Substitutions in an antibody Fv directed at a Hoeflea prorocentri UPF0235 protein

A lysine on a helix near the C-terminus was the most distinctive residue of the site on the target, UPF0235 protein OQ273_21240 from Hoeflea prorocentri. Both chains of the starting antibody Fv touched it, and the site extended along its helix and onto neighbouring strands. All structures and binding effects described here were inferred by computation, not observed in experiments.

Target sequence: MVLNVRLTPGASVDDLPGIESGADGRSYLKARVRSVAEKGKANMALITLLSKRTGLAKSSIHIRSGGKSRLKTVFLACAAGRMKDILARLENRS

Starting design: VH: EVKLVESGGGLVQPGGSRKLSCAASGFTLSDYYMAWVRQAPGKGPEWVAFILGRLGVKYYADTVTGRFTISRENAKNTLYLEMSSLRSEDTAMYYCARGLSPSIYDAFGAYWGQGTSVTVSS VL: DVVMTQTPLSLPVSLGDQASISCRSSQSLLNSNGYNYLHWYLQKPGQSPKLLIYKASNRFSGVPDRFSGSGSGTDFTLKISRVEAEDLGVYFCSQDLNVPQTFGGGTKLEIK

Here is the predicted structure of the unmutated complex.
């Protein structure tokens, strides 16, 4: 599965506060991480946050594009046919 | 009334490109599971790609990965399938499909359009 | 991939007969929420597939009560209690629990 994420590094929290529409007409999962945008630290924090939210192993979560950009394309390798449950967890805000 | 209208098909040579459109009415496209499903002559349907809900999470069948791109334009309530590097085995009727409800725990293919035909032939 | 196997491939009937179509999946379609993610479709000649039964046993809106679905896990059955001319066509089962979503090969219901 392919997911668009807007990442805010250096935030006061690690969370997924919701979904926003971008100027390009795409929808983005907003992500905030305490980690700074330095030596891939923010990207690693994003993978950890998504792993915790979805229950997927970190090795199943890959940032496919936007490495230094705040706008990320993230690939989720779905394990064992759990597509519906993983999508439900991603769309829950709290 | 839920309505889905596909367009953009036709005859194309191998290696060519096509962009299919699905105009949706009677519902907000971005709230639902939306998919492209194809059916080759004399065969069963095959799910090609989907885009889900507000997040726009995308999935592609292995047979089309890297060649096809699903997208939507929410302002126009329209779903797209961009196809490139077309092969003879991509010859099929292409349908746009919507889920039963906004819930991902309901059936994904409840409403279908009439389809648009793509023929890949020299 | 989850393989969906339908039997029979062709089912000749007389109008008014009972018809029964089997669908078997290579993996369980029973989710932890208690539902089976198995759906049935009818495709009439020249038309797109139409949803008949969703989640194994629920009739879609406008589907006559002569259609019924049953089964759980890997074995599912669609029954038509009294076949009418409008019921003729190709029936497909489908699963959408697992990625990729898959369809059976179809069962053609036709007049003897």
């Amino acid at each position: 599965m392919v997911l668009n994420v807007r990442l805010t590094p250096g935030a006061s929290v690690d969370d997924l506060p919701g979904i926003e529409s971008g100027a390009d007409g795409r929808s983005y999962l907003k992500a905030r991480v305490r980690s700074v945008a330095e030596k891939g630290k923010a990207n690693m924090a994003l993978i950890t946050l998504l792993s915790k939210r979805t229950g997927l192993a970190k090795s199943s979560i890959h940032i496919r594009s936007g490495g230094k950009s705040r706008l990320k394309t993230v690939f989720l390798a779905c394990a064992a046919g759990r597509m519906k449950d993983i999508l439900a967890r991603l769309e829950n805000r709290s | 009334e839920v309505k889905l209208v596909e367009s953009g098909g036709g005859l194309v040579q191998p290696g060519g490109s096509r962009k299919l459109s699905c105009a949706a009415s009677g519902f907000t496209l971005s709230d639902y599971y939306m998919a492209w499903v194809r059916q080759a002559p004399g065969k069963g349907p095959e799910w090609v790609a989907f885009i889900l809900g507000r997040l726009g999470v995308k999935y592609y069948a292995d047979t089309v990965t890297g060649r096809f791109t699903i997208s939507r334009e929410n302002a126009k309530n329209t779903l797209y399938l961009e196809m490139s590097s077309l092969r003879s085995e991509d010859t099929a009727m292409y349908y746009c499909a919507r889920g039963l409800s906004p819930s991902i725990y309901d059936a994904f293919g409840a409403y279908w359009g009439q389809g648009t035909s793509v023929t890949v032939s020299s | 991939d989850v393989v969906m196997t339908q039997t029979p491939l062709s089912l000749p009937v007389s109008l008014g007969d009972q018809a029964s179509i089997s669908c078997r999946s290579s993996q369980s379609l029973l989710n932890s929420n208690g539902y089976n993610y198995l759906h049935w479709y009818l495709q009439k000649p020249g038309q797109s597939p139409k949803l008949l039964i969703y989640k194994a046993s629920n009739r879609f809106s406008g589907v006559p009560d002569r259609f019924s679905g049953s089964g759980s896990g890997t074995d599912f059955t669609l029954k038509i209690s009294r076949v009418e001319a409008e019921d003729l066509g190709v029936y497909f089962c489908s699963q959408d629990l697992n990625v990729p979503q898959t369809f059976g090969g179809g069962t053609k219901l036709e007049i003897k």

Antibody residues are labelled heavy or light and numbered sequentially along each chain; residues without a chain label belong to the target. A script chose the substitutions, and each variant was built on the best design so far.

1. Heavy Arg54Leu + heavy Tyr105Asp + light Asn98Asp was predicted to bind more weakly than the starting design. Heavy Arg54, in CDR-H2, had rested against target Ile19 and made a backbone hydrogen bond to Ser27, although it lay near the like charge of Arg93. Heavy Tyr105, in CDR-H3, had covered Lys84 and Ala88 and hydrogen-bonded to Asp85, while light Asn98, in CDR-L3, had met Gly81. The variant could not be placed reliably on the target and was dropped. Repulsion between heavy Asp105 and target Asp85 may have contributed, but no single substitution could be blamed.

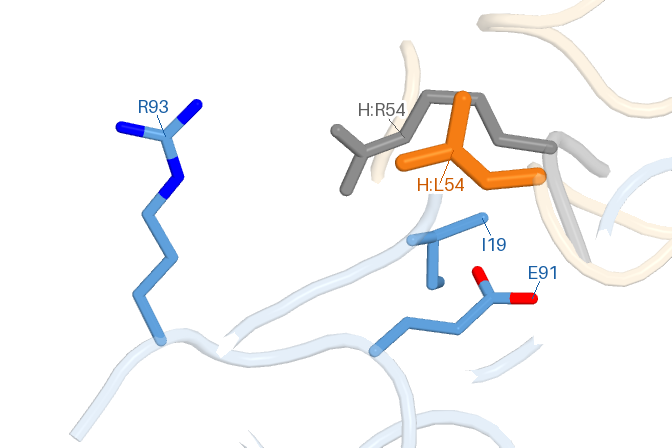
Heavy Arg54Leu is shown with the old side chain in gray, the new one in orange, and target Ile19, Glu91 and Arg93 in blue. Here and below, any dashes link polar atoms that lie close in one sampled model; a bond that most other predictions lack is treated as absent in the text.

2. Light Val99Thr was likely neutral for predicted binding. This CDR-L3 residue lay against target Met83 before and after, presumably because threonine has nearly the same branched shape as valine. Its hydroxyl gained no hydrogen bond to the target, and heavy Phe108 lost contact with Lys84. The starting design was retained.

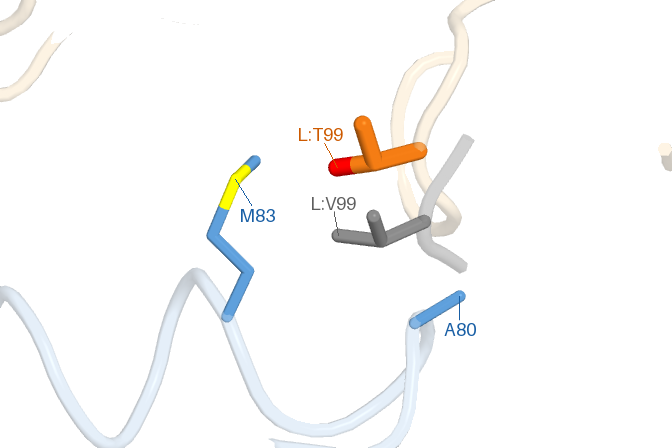
Light Val99Thr is shown with target Ala80 and Met83.

3. Predicted binding by the heavy Arg54Gly + heavy Ile104Arg + heavy Asp106Leu variant fell far behind that of the best design so far. In CDR-H3, heavy Ile104 had sat against target Lys84, Leu87 and Ala88, with a backbone hydrogen bond to Lys84, whereas heavy Asp106 had only grazed that lysine. No dependable bound arrangement emerged. Arginine may have been ill suited to a largely nonpolar patch beside a lysine, and glycine could not replace the side-chain packing of heavy Arg54 on Ile19. These effects were not separated, and none of the substitutions was kept.

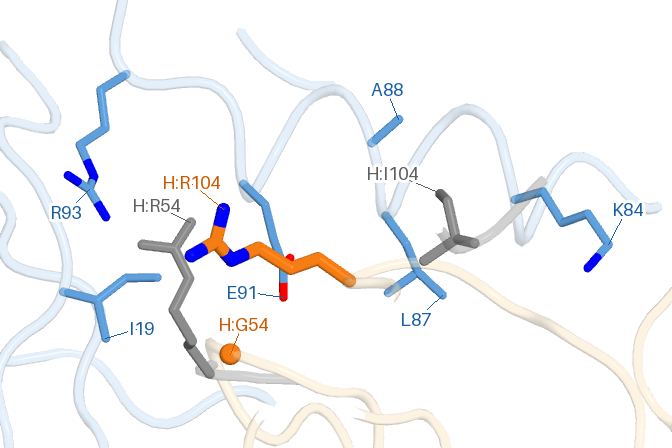
Heavy Ile104Arg and heavy Arg54Gly are overlaid on the earlier design's pose, with target Ile19, Lys84, Leu87, Ala88, Glu91 and Arg93.

4. With heavy Ile104Pro, the antibody was predicted to bind the target more readily. Proline preserved the backbone hydrogen bond to Lys84 and the contacts with Leu87 and Ala88, giving up only the packing against Lys84. Since it added no contact, the gain may have come from its ring restraining CDR-H3 in a shape that suited the helix. The substitution was carried forward.

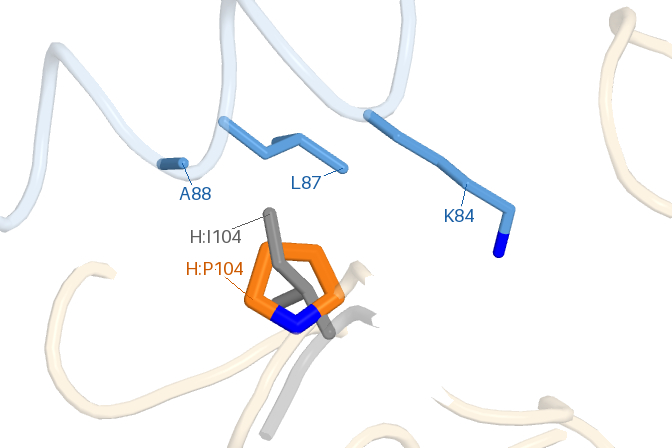
Heavy Ile104Pro is shown with target Lys84, Leu87 and Ala88.

5. Heavy Gly56Ala left the computed stability of the complex about the same. Glycine and alanine alike only brushed target Val2 from CDR-H2, so the added methyl group apparently found little to engage. Glycine was retained.

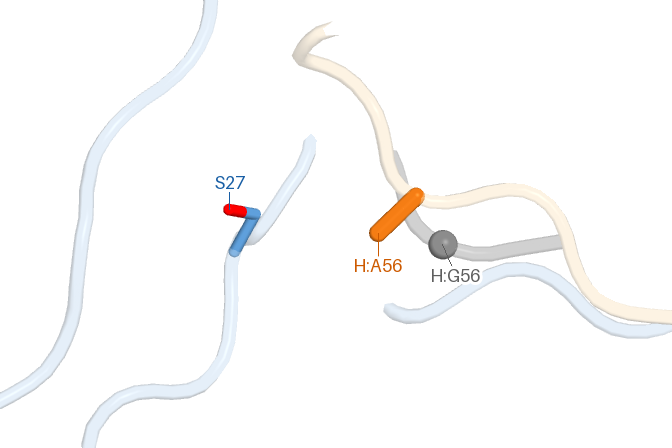
Heavy Gly56Ala is shown with target Ser27.

6. Heavy Leu55Lys, compared with the best design so far, produced far looser predicted binding. The leucine had reached from CDR-H2 into a pocket between target strand residues Leu3, Ile19 and Leu29 and helix residues Leu90 and Glu91. With lysine there, the model found no convincing placement for the antibody. The cost of burying a charge among mostly hydrophobic side chains was a plausible cause, and the variant was discarded.

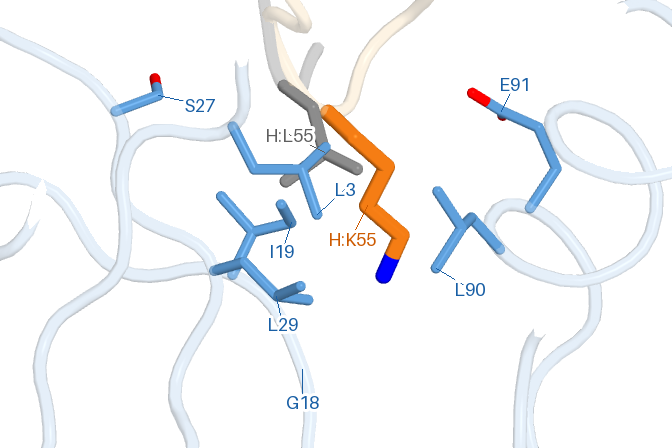
Heavy Leu55Lys is shown with target residues including Leu3, Ile19, Leu29, Leu90 and Glu91.

7. The light Leu97Ile variant and the best design so far were predicted to bind about equally. The CDR-L3 leucine had made only glancing contact with target Gly81, Met83 and Lys84, and isoleucine skimmed just Gly81 and Lys84. Branching seemed to matter little at so peripheral a position, and leucine stayed.

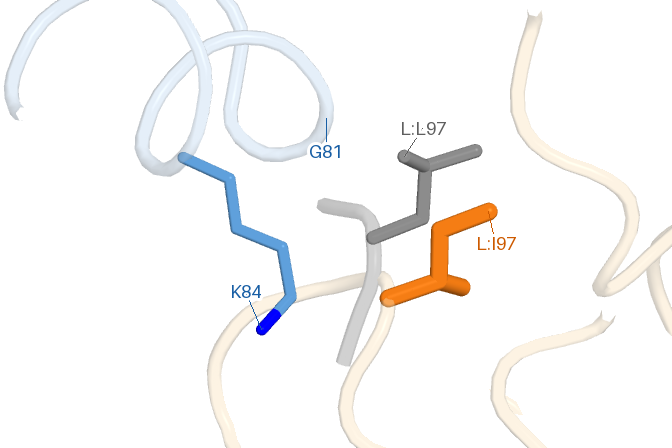
Light Leu97Ile is shown with target Gly81 and Lys84.

8. Heavy Gly53Val was likely an improvement in predicted binding. The residue itself hardly met the target, grazing Glu91 as glycine and Ser27 as valine, but its surroundings changed. Heavy Arg54 gained a salt bridge to Glu91, heavy Tyr33 gained a hydrogen bond to the same glutamate, and heavy Phe50 shifted from Met83 to Leu87. Heavy Leu52 lost contact with Leu87, as did heavy Leu55 with Leu3. Replacing a flexible glycine may have settled CDR-H2 into a shape that favored polar bonding to Glu91. The valine was carried forward.

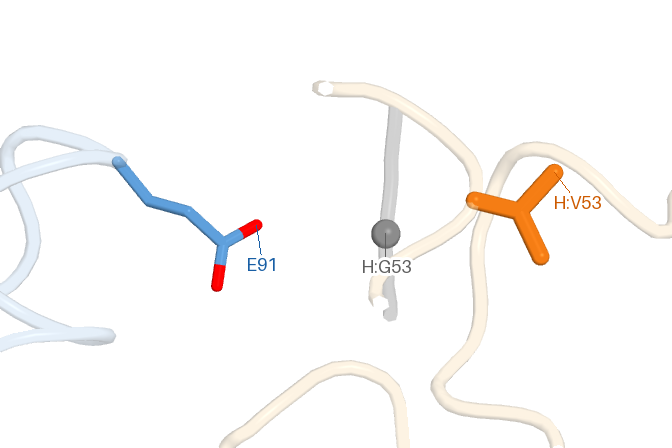
Heavy Gly53Val is shown with target Glu91.

9. Predicted binding by the heavy Tyr33Ile + heavy Leu52Tyr + light Gln101Phe variant far surpassed that of the best design so far. In CDR-H1, heavy Tyr33 had touched target Leu87 and hydrogen-bonded to Glu91, whereas isoleucine made no lasting contact. Heavy Tyr52 took over both roles while keeping the packing that leucine had made against Glu91. In CDR-L3, light Phe101 pressed against Met83, which glutamine had scarcely reached.

Elsewhere, heavy Phe50 returned from Leu87 to Met83, heavy Val53 gained a backbone hydrogen bond to Ser27, and heavy Arg54 added packing against Glu91. Backbone hydrogen bonds from heavy Lys58 to Val2 and from heavy Asp106 to Lys84 disappeared. Aromatic rings pair well with methionine, and tyrosine offers both a nonpolar face and a donor for glutamate, so either feature may have helped. Credit could not be divided, and all three substitutions were carried forward.

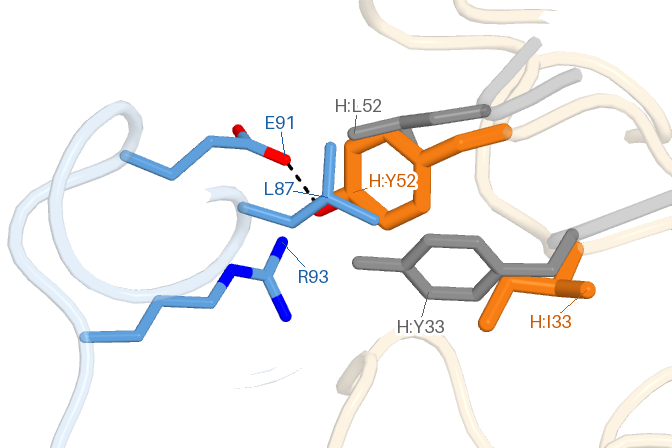
Heavy Leu52Tyr and heavy Tyr33Ile are shown with target Leu87, Glu91 and Arg93.

10. With heavy Gly56Ala + heavy Pro102Arg + light Val99Leu, the antibody was expected to bind far less readily. Heavy Gly56 had only brushed target Ser27, whereas alanine lay against Ser27 and Tyr28 and formed a main-chain hydrogen bond with Asn4. Heavy Arg102 lost the proline's backbone hydrogen bond to Arg93 and merely grazed Glu91. Light Leu99 kept Met83 and reached Met1 but lost the main-chain bond with Ala80.

Heavy Leu55, Lys58 and Phe108 gained contacts with target Leu87, Val2 and Met83, respectively, while heavy Phe50, Val53 and Arg54 lost theirs with target Met83, Ser27 and Ile19. The interface had apparently shifted to a poorer fit. Heavy Gly56Ala alone had been neutral, but in an earlier design, so the cause remained unresolved. The variant was dropped.

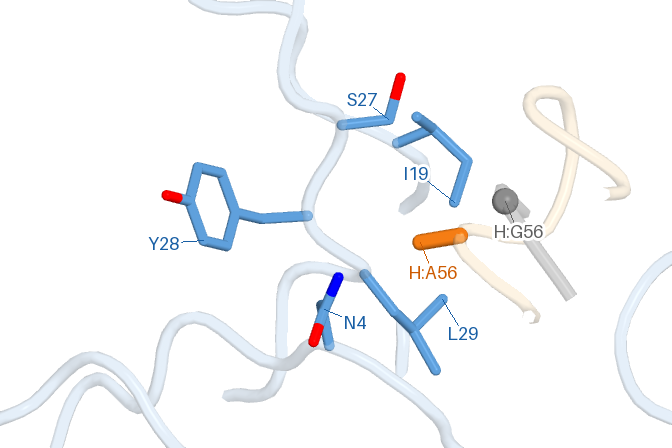
Heavy Gly56Ala is shown with target Asn4, Ile19, Ser27, Tyr28 and Leu29.

11. Heavy Leu55Tyr greatly destabilized the modelled complex. Tyrosine still touched target Ile19 and Glu91 and added a hydrogen bond to the latter, but it lost Leu29 and Leu90. Neighbouring heavy Arg54 lost its bond to Ser27 and both its salt bridge and packing with Glu91, although heavy Asp106 regained a backbone bond to Lys84. The ring was probably too bulky and its tip too polar for the pocket, and leucine was retained.

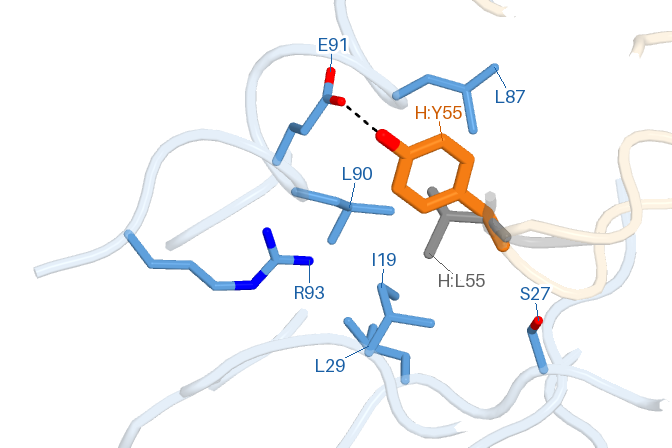
Heavy Leu55Tyr is shown with target residues including Ile19, Leu29, Leu90 and Glu91.

12. Light Tyr37Phe produced predicted binding roughly equivalent to that of the best design so far. Either ring in CDR-L1 lay against target Lys84, suggesting that the hydroxyl was dispensable. Light Asp96 gained packing against Lys84, while heavy Tyr105 lost Ser94 and light Val99 lost Ala80 and Met83. The substitution was not adopted.

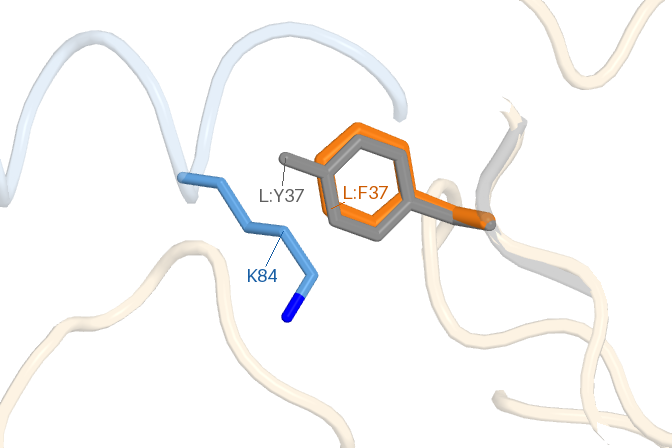
Light Tyr37Phe is shown with target Lys84.

13. The heavy Leu55Val variant was predicted to bind far more weakly than the best design so far. Valine kept the helix contacts with target Leu90 and Glu91 but no longer reached Ile19 or Leu29 on the strands. Heavy Arg54 also lost Ile19 and Ser27, and heavy Tyr52 lost its packing against Glu91. New hydrogen bonds from heavy Lys58 to Val2 and from heavy Arg72 to Gly25 did not compensate. Hydrophobicity alone seemed insufficient without the length to span the pocket, and the variant was discarded.

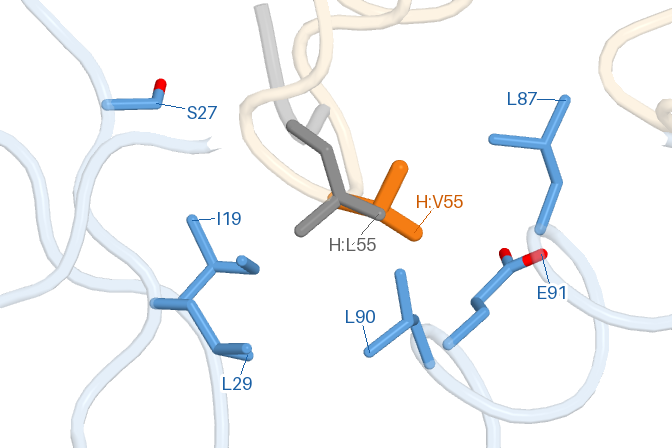
Heavy Leu55Val is shown with target residues including Ile19, Leu29, Leu90 and Glu91.

14. Heavy Asp106Thr likely made little difference to predicted binding. Threonine formed a backbone hydrogen bond to target Lys84, which aspartate had only skimmed, and heavy Tyr52 gained a hydrogen bond to Arg93. The contacts did not explain why these additions brought no benefit. Aspartate was retained.

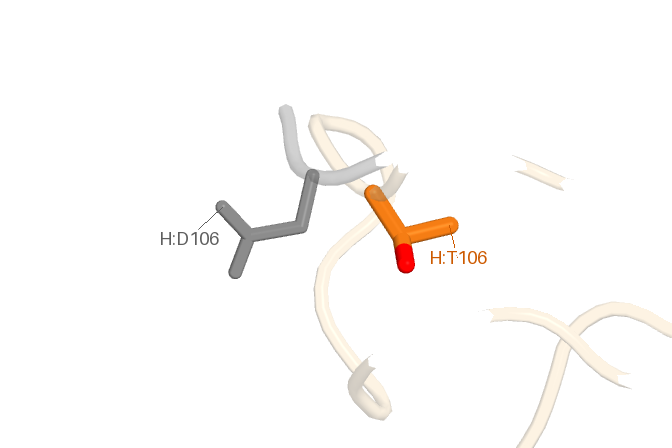
Heavy Asp106Thr is shown with no target residue near enough to draw.

15. Predicted binding by the heavy Tyr105Glu variant trailed that of the best design so far by a wide margin. Tyrosine had spread over target Lys84, Asp85, Ala88 and Ser94 and hydrogen-bonded to Asp85. Glutamate kept only the packing against Ala88 and placed a negative charge beside Asp85. At Lys84, heavy Asp106 gained a backbone hydrogen bond, while light Asp96 exchanged one for packing. Lost ring contact and charge repulsion probably both contributed, consistent with variant 1, which also carried an acid here. Tyrosine stayed.

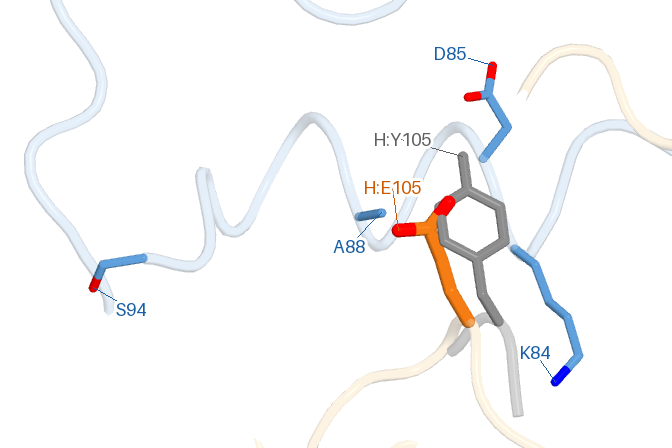
Heavy Tyr105Glu is shown with target Lys84, Asp85, Ala88 and Ser94.

16. Heavy Ser101Thr left the predicted stability of the complex essentially unchanged. Neither residue made sustained contact with the target from this CDR-H3 position, so the extra methyl group presumably had nothing to act on. It was not carried forward.

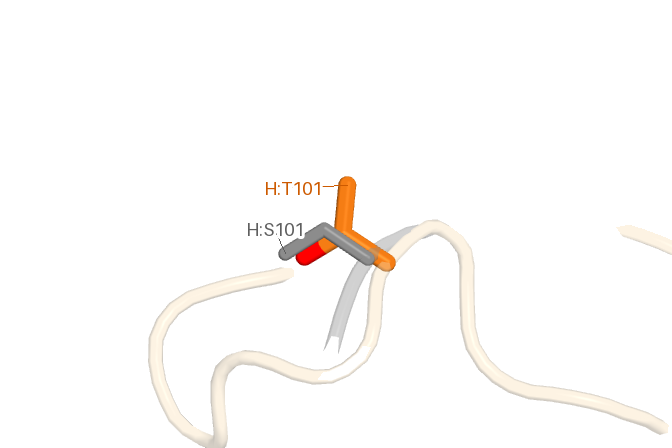
Heavy Ser101Thr is shown with no target residue close enough to include.

The best design overall was variant 9, which combined heavy Tyr33Ile + heavy Leu52Tyr + heavy Gly53Val + heavy Ile104Pro + light Gln101Phe. It was predicted to bind far better than the starting design, and its interface was modelled with confidence.

Final design: VH: EVKLVESGGGLVQPGGSRKLSCAASGFTLSDYIMAWVRQAPGKGPEWVAFIYVRLGVKYYADTVTGRFTISRENAKNTLYLEMSSLRSEDTAMYYCARGLSPSPYDAFGAYWGQGTSVTVSS VL: DVVMTQTPLSLPVSLGDQASISCRSSQSLLNSNGYNYLHWYLQKPGQSPKLLIYKASNRFSGVPDRFSGSGSGTDFTLKISRVEAEDLGVYFCSQDLNVPFTFGGGTKLEIK

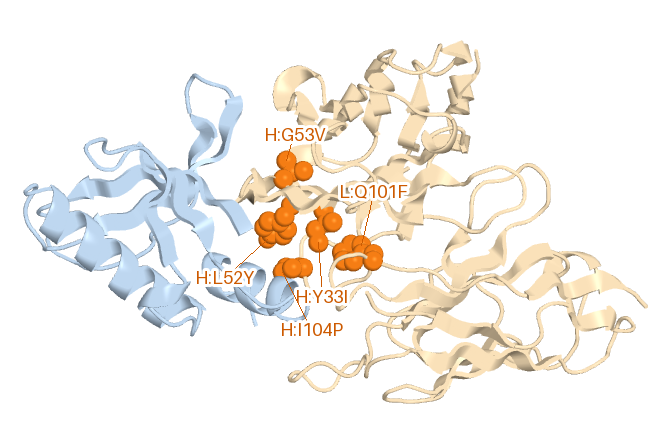
The whole final complex is shown with the target in pale blue, the antibody in pale orange, and side chains that differ from the start as orange spheres.

Taken together, the predictions favored a binder that filled the hydrophobic pocket between the target's helix and strands while pairing with the helix's charged residues. Leucine at heavy position 55 spanned target Ile19, Leu29 and Leu90, and charged, bulkier and shorter replacements all fared far worse. Beside it, heavy Tyr52 and heavy Arg54 engaged Glu91 through a hydrogen bond and a salt bridge. Heavy Tyr105 supplied a broad ring and a hydrogen bond to Asp85, while Lys84 met an aromatic ring at light position 37 and a salt bridge from light Asp96. Target Met83 lay among the rings of heavy Phe50, heavy Tyr59 and light Phe101, although their separate contributions were not tested.

The predictions also favored valine at heavy position 53 and proline at heavy position 104, probably for their effects on loop shape. Conservative substitutions at the margins offered no computed gain. The changes to avoid, on this evidence, were replacing heavy Leu55 and exchanging heavy Tyr105 for an acid next to target Asp85, with caution also warranted for combinations that removed heavy Arg54 or introduced arginine at heavy position 102 or 104.